# Mutating a minibinder against biotin carboxyl carrier protein

The target, the biotin carboxyl carrier protein of a bacterial acetyl-CoA carboxylase: MNIKEIKQLLNLIREHELAEFELERDGTRFSVKKYSKPPPHTTIMPPSIDYFSNKTNLIDQNKIETSDTKENKEDKNLHKIISPIVGTFYSSPAPDAAPYVSNDSKVTPNDTICIVEAMKVMNEIKAEVTGTIEKICVENGQAVEFGQALFLVRTNV

The starting binder, 65 residues long: SPEFEEEERLFMELKKELFEYASEIRRRMNRGEDYERLMNQWEEARIVNRLLLEEYEEFEERKAQ

The predicted pose of the binder on its target:
């Protein structure tokens, strides 16, 4: 699949008035799953299912194992700020600059709290909530995945 | 490498568009909007993010040749 096809796909997804999307090219069929079910008619998609769900879940389970007991019992006002992209986490705007936030920093929705760099693009992450930073879940320079928790924010302060 | 510079610019633009889209989904989830529908859109964004990264890796390999 080339970049022009990926751009077309993103535009269709952004409109997302369509319930599902299927692209067909000269003898090549491409499907994007809007309902998270396996494509029943192509042998190529079974490896894609492994990409999307099973391997990621297994890895996350291994890493979460030591913390499950404590975090399952944590209170309801603890909001997770998750990454909207895959990339490298940076706590500051430059190597020599002070971090955007630290533990116990107060944040508002429009405050920048970190950067996630991907494909030479520096993406400022906003808090999107009001609260106090309870925990910074990742270290400067750490690779982060889509949906990975970056911060815990206590929102009833 | 002018031809590679143009292709790389397209990748960077598309990544930025995807970032803005996923960020808007996150904001709406934080506001307590329709969680089930937003989770579906989030999963779609995750799939596109993976496809873009795979294609970008192939582009970088072509550039290195």
């Amino acid at each position: 699949m080339n970049i022009k096809e990926i751009k077309q796909l993103l535009n269709l997804i952004r409109e997302h008035e369509l319930a599902e999307f299927e692209l067909e090219r000269d003898g090549t069929r491409f499907s994007v799953k809007k309902y998270s079910k396996p494509p029943p008619h192509t042998t190529i998609m079974p490896p894609s299912i492994d990409y999307f769900s099973n391997k990621t879940n297994l890895i996350d389970q291994n890493k979460i194992e030591t913390s499950d007991t404590k975090e399952n019992k944590e209170d309801k006002n603890l909001h997770k700020i998750i990454s909207p992209i895959v990339g490298t986490f940076y706590s500051s705007p430059a190597p020599d600059a002070a971090p955007y936030v630290s533990n116990d920093s107060k944040v508002t929705p429009n405050d920048t709290i970190c950067i996630v760099e991907a494909m030479k693009v520096m993406n400022e992450i906003k808090a999107e909530v009001t609260g106090t930073i309870e925990k910074i879940c990742v270290e400067n320079g750490q690779a982060v995945e889509f949906g990975q928790a970056l911060f815990l924010v206590r929102t009833n302060v | 490498s002018p031809e590679f510079e143009e292709e790389e610019r397209l990748f960077m633009e598309l990544k930025k568009e995807l970032f803005e889209y996923a960020s808007e989904i996150r904001r709406r989830m934080n506001r307590g909007e329709d969680y089930e529908r937003l989770m579906n859109q989030w999963e779609e964004a995750r799939i596109v993010n993976r496809l873009l990264l795979e294609e970008y890796e192939e582009f970088e390999e072509r550039k290195a040749q």

The binder's two helices lie across two parts of the target. One is its N-terminal helical region, where I3, I6, L10 and I13 offer a hydrophobic surface bordered by K7 and R14. The other is a patch of strands and loops that includes I82 to V86, A118 to E128, and F146.

All structures here are modeled, so every effect on binding is a prediction, not a measurement. Each mutant is made from the template, the best design so far, and compared with it. Mutations are always in the binder, and target residues are labeled as such.

## E17V

Binder E17, on the first helix, forms salt bridges with target K7 and R14. Replacing it with valine is predicted to impair binding, and the template stays. The mutant has no reliable docked position, so its contacts cannot be read. Valine cannot pair with those positive charges and is a poorer helix former, and either could contribute.

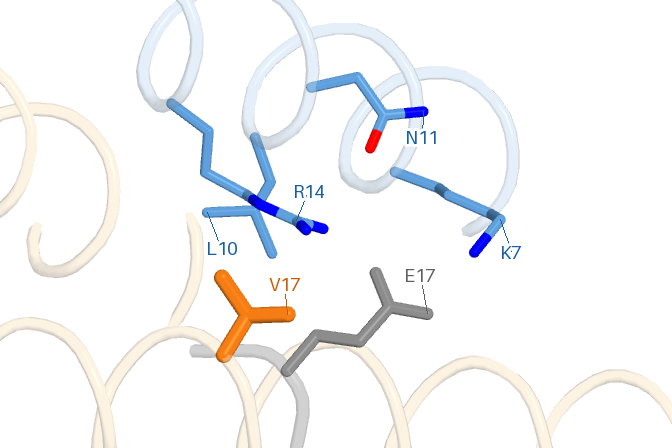
E17V laid onto the template's pose near target K7 and R14, with the old side chain gray, the new one orange and target residues blue. In every panel, a dashed line is a polar contact in that particular model; the description keeps to bonds found in a majority of the models.

## L10I, E17R and R27F

Binder L10 only grazes target I3, E17 pairs with target K7 and R14, and R27 forms a salt bridge with target E128. The triple mutant is less likely to bind, by the model, which cannot place it with confidence. Arginine at 17 would face like charges and phenylalanine at 27 cannot form a salt bridge, but their effects cannot be separated.

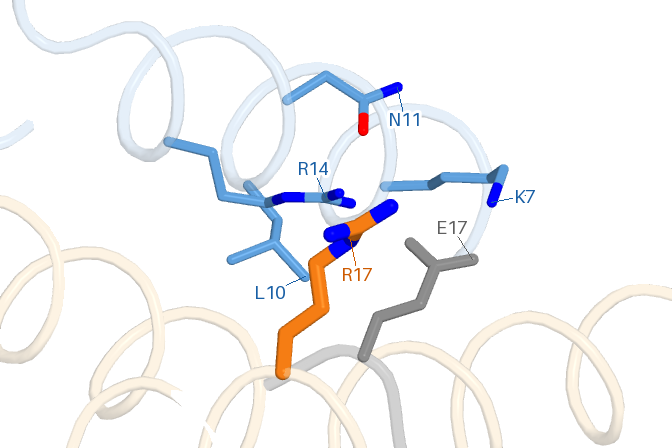
E17R laid onto the template's pose beside target K7, L10, N11 and R14.

## S23A

Binder S23 makes only glancing contact with target P84. With alanine there, computed binding goes down and the docking becomes uncertain. Alanine usually suits a helix, and so marginal a contact does not explain the loss.

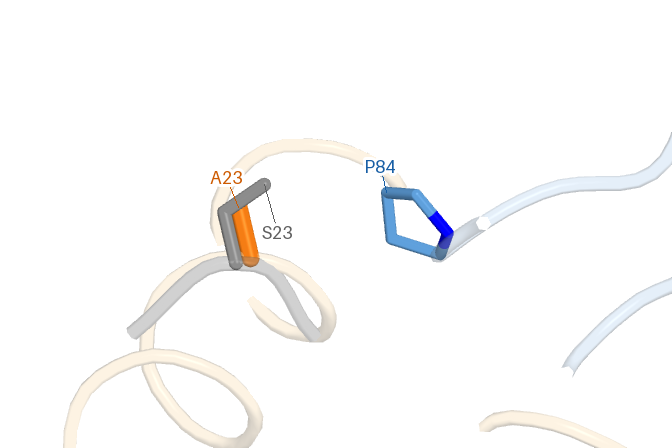
S23A next to target P84.

## E17D, F19Y and E54K

Binder E17 pairs with target K7 and R14, F19 rests against target P84, I85, N123 and I125, and E54 has no lasting partner on the target. This mutant is predicted to bind more weakly, again without a dependable pose. Aspartate keeps the charge but shortens the reach, while tyrosine brings a hydroxyl to a largely hydrophobic patch. Either might be costly, though neither is tested alone.

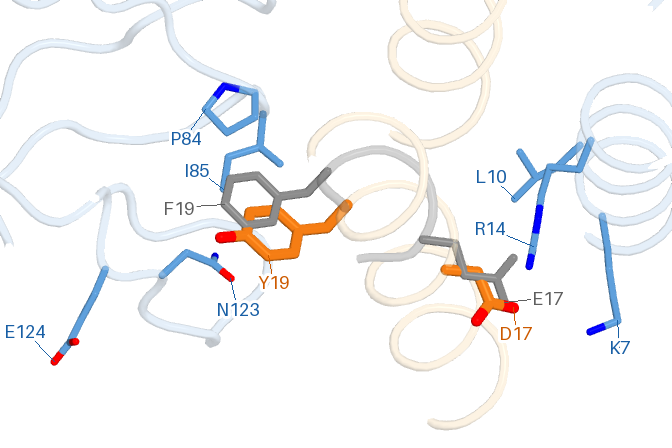
E17D and F19Y with target K7, R14, P84, I85 and N123.

## R26K

Binder R26 lies against target I82, hydrogen-bonds to the backbone of target I82 and K126, and forms a salt bridge with target E128. Lysine leaves computed binding about level, so the template is kept. It retains the interactions with target I82 but loses the others, and binder W42 loses contact with target P84. The missing polar contacts apparently count for little in this design.

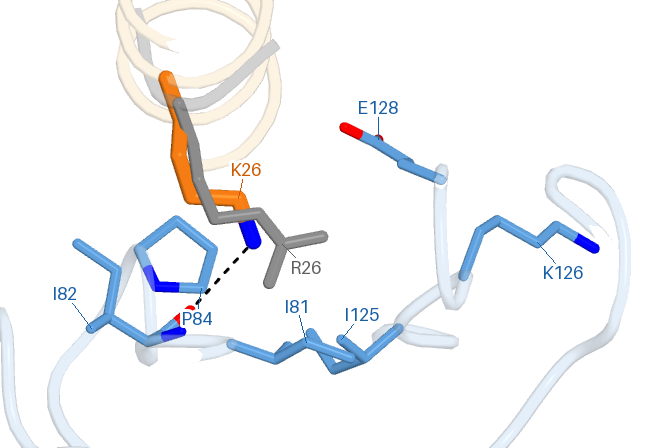
R26K among target I82, K126 and E128.

## K15Y

Binder K15, on the first helix, lies against target I85, A118 and M119. Tyrosine is predicted to improve binding greatly, and this mutant becomes the template.

Y15 keeps those contacts, reaches target V121 and hydrogen-bonds to the backbone of target V86. Binder L18, R26 and N49 also gain contacts with target I85, P84 and V86, respectively, while L52 leaves target I6. The likely lesson is that the lysine held a charge in a hydrophobic spot without a charged partner. An aromatic ring fills that space better, and its hydroxyl can still satisfy the backbone.

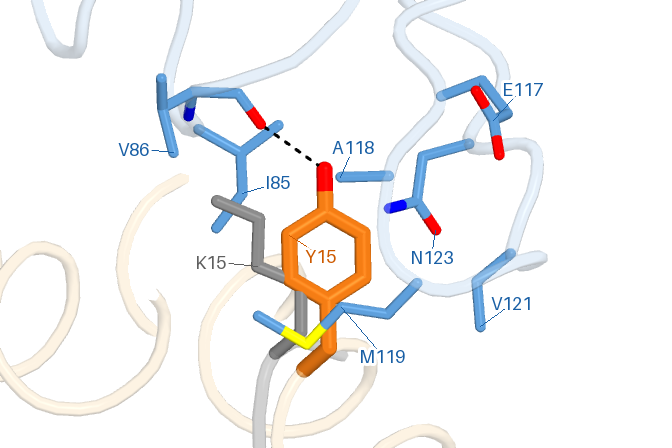
K15Y with target I85, V86, A118, M119 and V121.

## R46K

Binder R46, on the second helix, leans on target F146. The model finds the lysine mutant about as likely to bind, and it is not carried forward. K46 touches the same ring, suggesting that either long side chain can supply the contact.

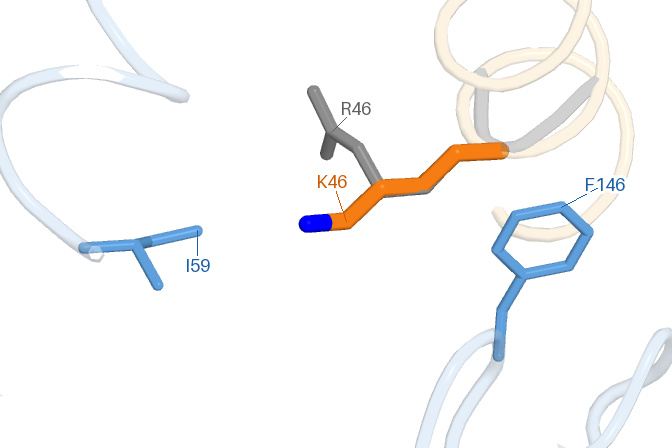
R46K near target I59 and F146, with the template laid onto the mutant's pose.

## F11E, L14V and R27Q

Binder F11 touches target I3 and M119, L14 touches target I3, I6 and K7, and R27 pairs with target E128. Together these mutations are predicted to impair binding.

E11 loses target M119, V14 loses target I6, and Q27 trades the salt bridge for a hydrogen bond. New contacts elsewhere, including one between binder L52 and target I6, do not compensate. Thinner hydrophobic packing is a plausible cause, but no single mutation can be blamed.

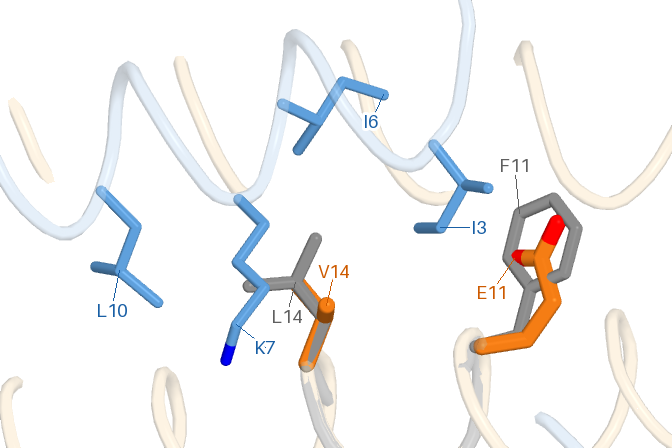
F11E and L14V near target I3, I6, K7 and L10, with the template laid onto the mutant's pose.

## E44A

Binder E44 touches target I13 and forms a salt bridge with target K34. Predicted binding holds steady with alanine, and the template stands. A44 still reaches target I13, and binder N49 picks up target I85. The lost salt bridge seems dispensable, as charge pairs exposed to water often are.

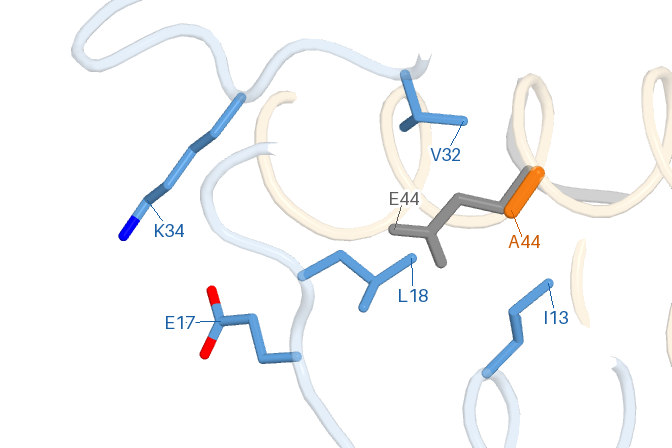
E44A with target I13, E17 and K34.

## K63R

Binder K63, near the C-terminus, sits close to the like charge of target K120. Arginine makes no real difference to computed binding and is not adopted. A few distant contacts shift, but R63 is just as positive, so any repulsion presumably remains.

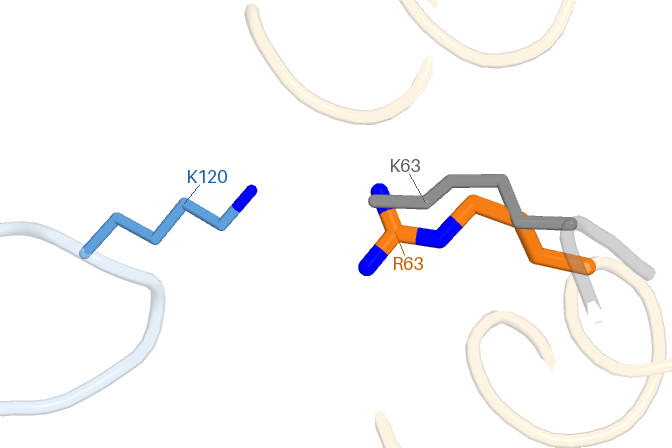
K63R beside target K120.

## F19L, R26K and E58A

Binder F19 covers target P84, I85, N123 and I125. R26 contacts target I82, P84 and E128, and E58 forms a salt bridge with target R25. Computed binding falls sharply for this mutant, and no trustworthy pose emerges.

R26K alone was neutral on the earlier template, which points toward F19L, E58A or the combination. Leucine may be too small to stand in for the ring, but that remains an inference.

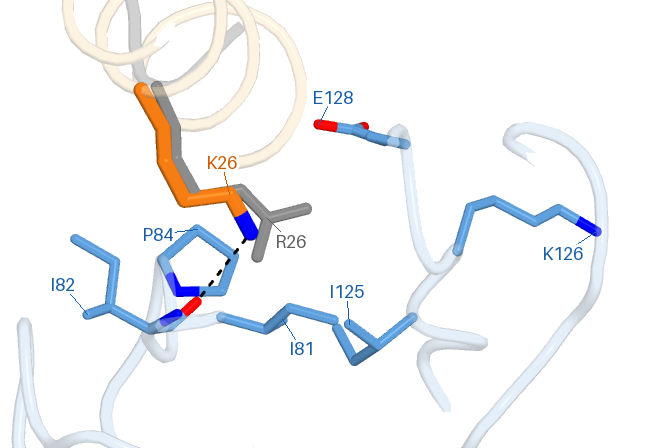
R26K with target I82, P84, K126 and E128.

## L53M

Binder L53, on the second helix, contacts target V86 and M119. The methionine mutant is predicted to bind more tightly and takes over as the template.

The contacts do not account for this: M53 touches only target V86, and binder R37 loses a salt bridge with target E17. A flexible, unbranched side chain may simply fit this surface more comfortably.

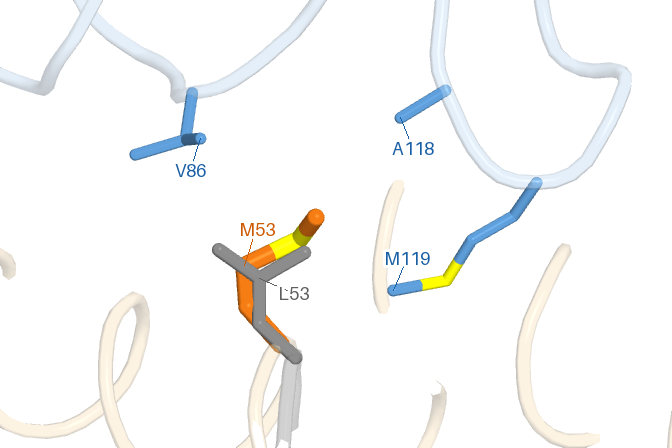
L53M near target V86, A118 and M119.

## N40R

Binder N40 has no consistent contact with the target. With arginine, predicted binding is essentially unchanged, as is the template. R40 just brushes target L18, probably too lightly to matter.

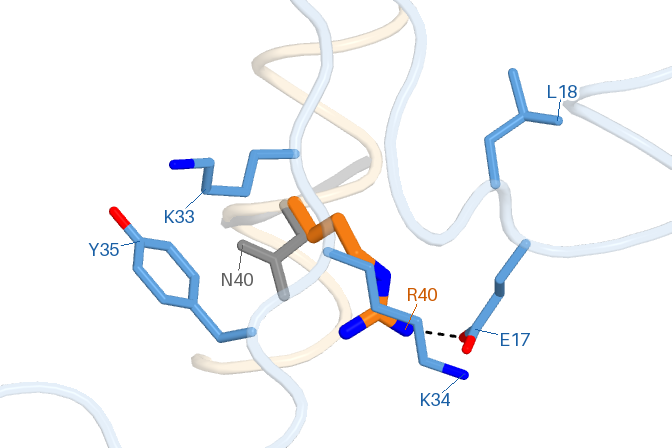
N40R near target E17, L18, K34 and Y35.

## R46K with M53 in place

In the current template, binder R46 both leans on target F146 and hydrogen-bonds to its backbone. Lysine again leaves computed binding where it was, so R46 stays. K46 keeps the packing without the hydrogen bond, implying that the bond adds little.

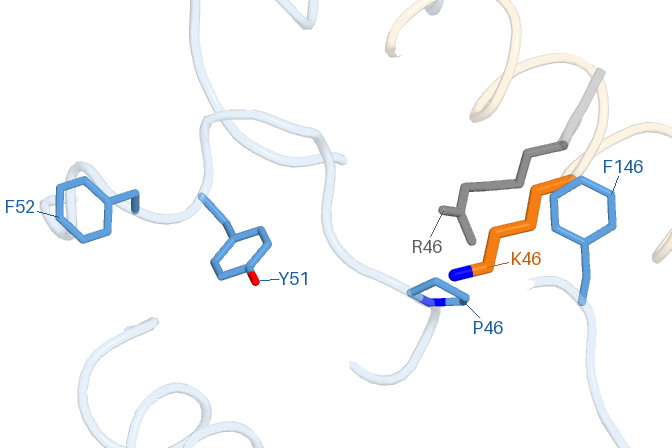
R46K with target Y51, F52 and F146.

## E8L, Y15H and E36M

Binder E8 pairs with target K120, and E36 has no stable target contact. Y15 nestles among target I85, A118, M119 and V121, hydrogen-bonding to the backbone of target V86 and A118. The mutant is less likely to bind, by the model.

L8 loses the salt bridge, and M36 reaches target Y35. H15 hydrogen-bonds to target N123 but gives up both backbone bonds and the packing on target A118. Binder L18 and R26 also lose the contacts they gained with K15Y. This fits a preference for tyrosine's longer reach, although the other mutations may share responsibility.

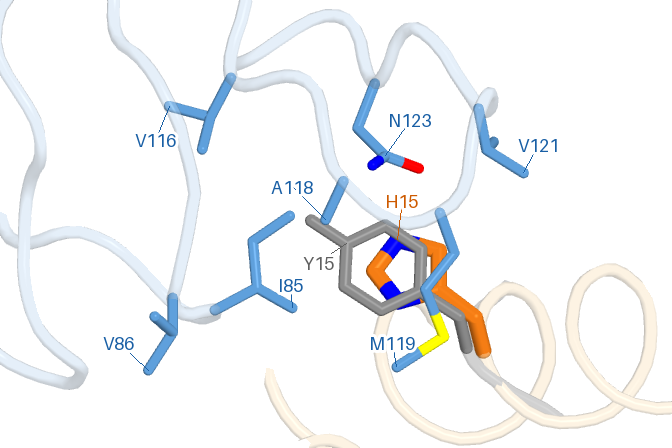
Y15H among target I85, V86, A118, M119, V121 and N123.

## R27H

Binder R27 lies against target E128 and forms a salt bridge with it. Histidine has little effect on predicted binding and is not retained. H27 keeps the contact through a hydrogen bond, so a full positive charge appears unnecessary here.

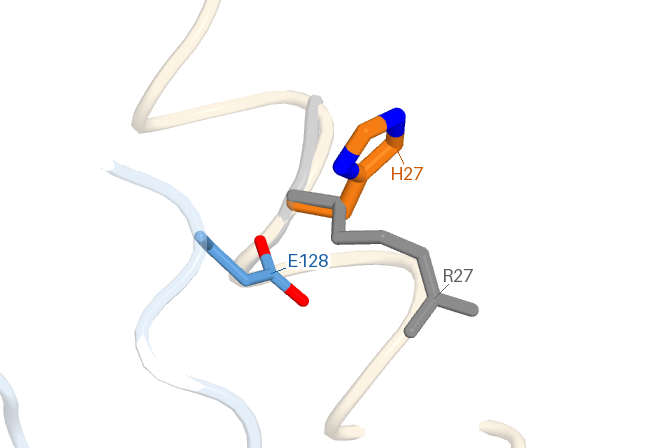
R27H next to target E128.

## M12Q, W42F and R46K

Binder M12 touches target V121, W42 lies on target I82, P84 and F146, and R46 contacts both the ring and the backbone of target F146. Computed binding goes up, and all three mutations enter the template.

Q12 keeps target V121 while adding packing and a backbone hydrogen bond to target M119. F42 covers the same residues as tryptophan, and K46 keeps only the packing. Elsewhere, binder R37 regains its salt bridge with target E17, while binder E8 and K63 both lose their charge interactions with target K120. Since R46K alone was neutral, M12Q or W42F probably contributes, but neither is isolated.

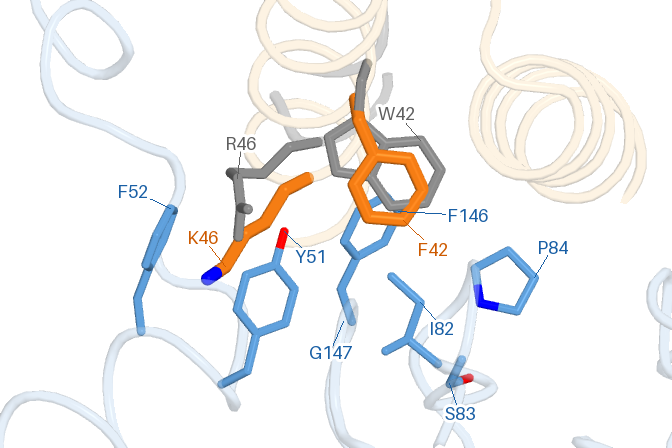
W42F and R46K with target I82, P84 and F146.

## A45L

Binder A45 touches target F146. The leucine mutant is predicted to bind about equally well, and alanine stays. L45 also reaches target I13, but binder Y21 loses that same contact, so the added bulk may merely redistribute the packing.

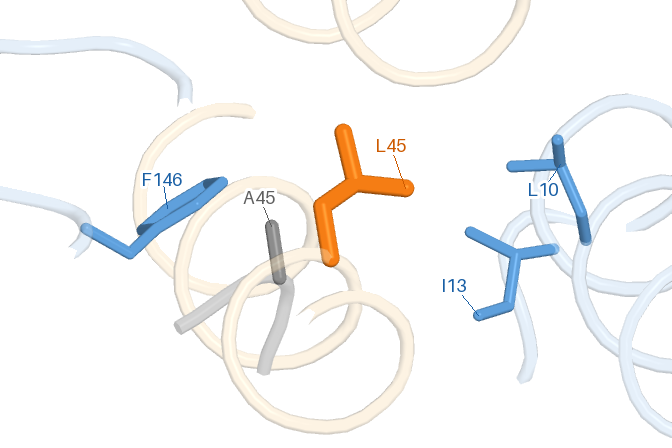
A45L with target L10, I13 and F146.

## M53L

Binder M53 now contacts target V86 and M119. Restoring leucine is predicted to impair binding, so methionine remains.

L53 touches the same residues. Binder R37 and Q41 lose contacts with target E17, but the R37 salt bridge also vanished with L53M, making it a poor explanation. Both directions of the swap favor methionine, perhaps through a subtle difference in fit.

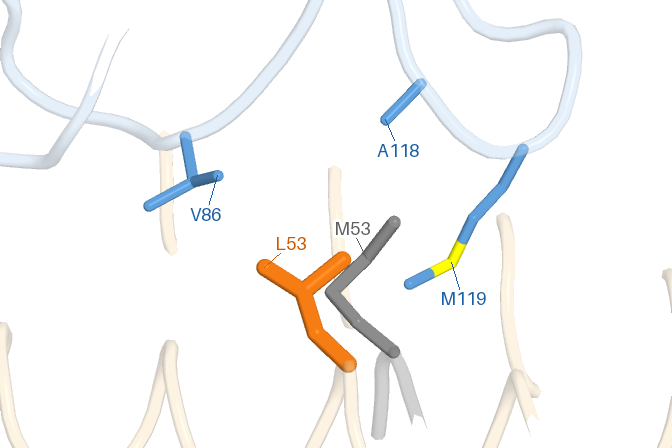
M53L beside target V86, A118 and M119.

## The resulting design

The best design carries M12Q, K15Y, W42F, R46K and L53M. It is predicted to bind far more tightly than the starting binder, and its interface is modeled with confidence.

Its sequence: SPEFEEEERLFQELYKELFEYASEIRRRMNRGEDYERLMNQFEEAKIVNRLLMEEYEEFEERKAQ

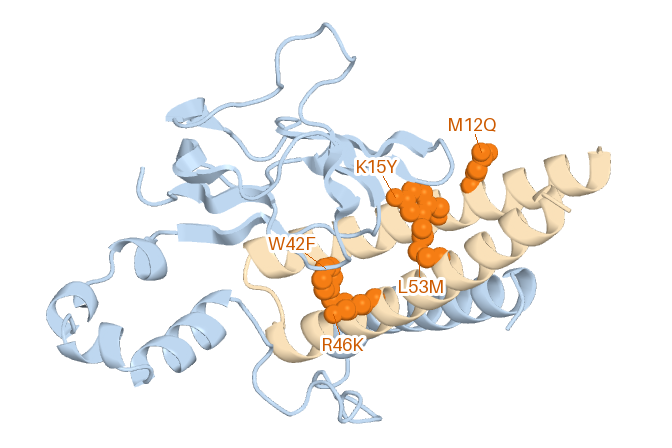
The whole final complex, with the target pale blue, the binder pale orange and the mutated side chains as orange spheres.

## What this target wants from a binder

The predictions favor hydrophobic coverage of the target's loops, reinforced by hydrogen bonds to their backbone. The clearest preferences are tyrosine at binder position 15, against target I85, V86, A118 and M119, and methionine at 53, beside target V86. Binder F19 and an aromatic residue at 42 cover the area around target P84, while Q12, supported only in combination, bonds to the backbone of target M119.

On the target's helical side, the models favor glutamate at binder position 17, facing target K7 and R14, with hydrophobic residues at 11, 14, 18 and 21 covering target I3, I6, L10 and I13. Binder positions 26, 27, 40, 44, 45, 46 and 63 each tolerate the single substitution tested alone, with no predicted gain.

The predictions argue against removing the charge at binder position 17, returning to lysine at 15 or leucine at 53, and replacing S23 with alanine. More tentatively, because the evidence comes from combined mutants, they discourage smaller side chains at 11, 14, 15 and 19.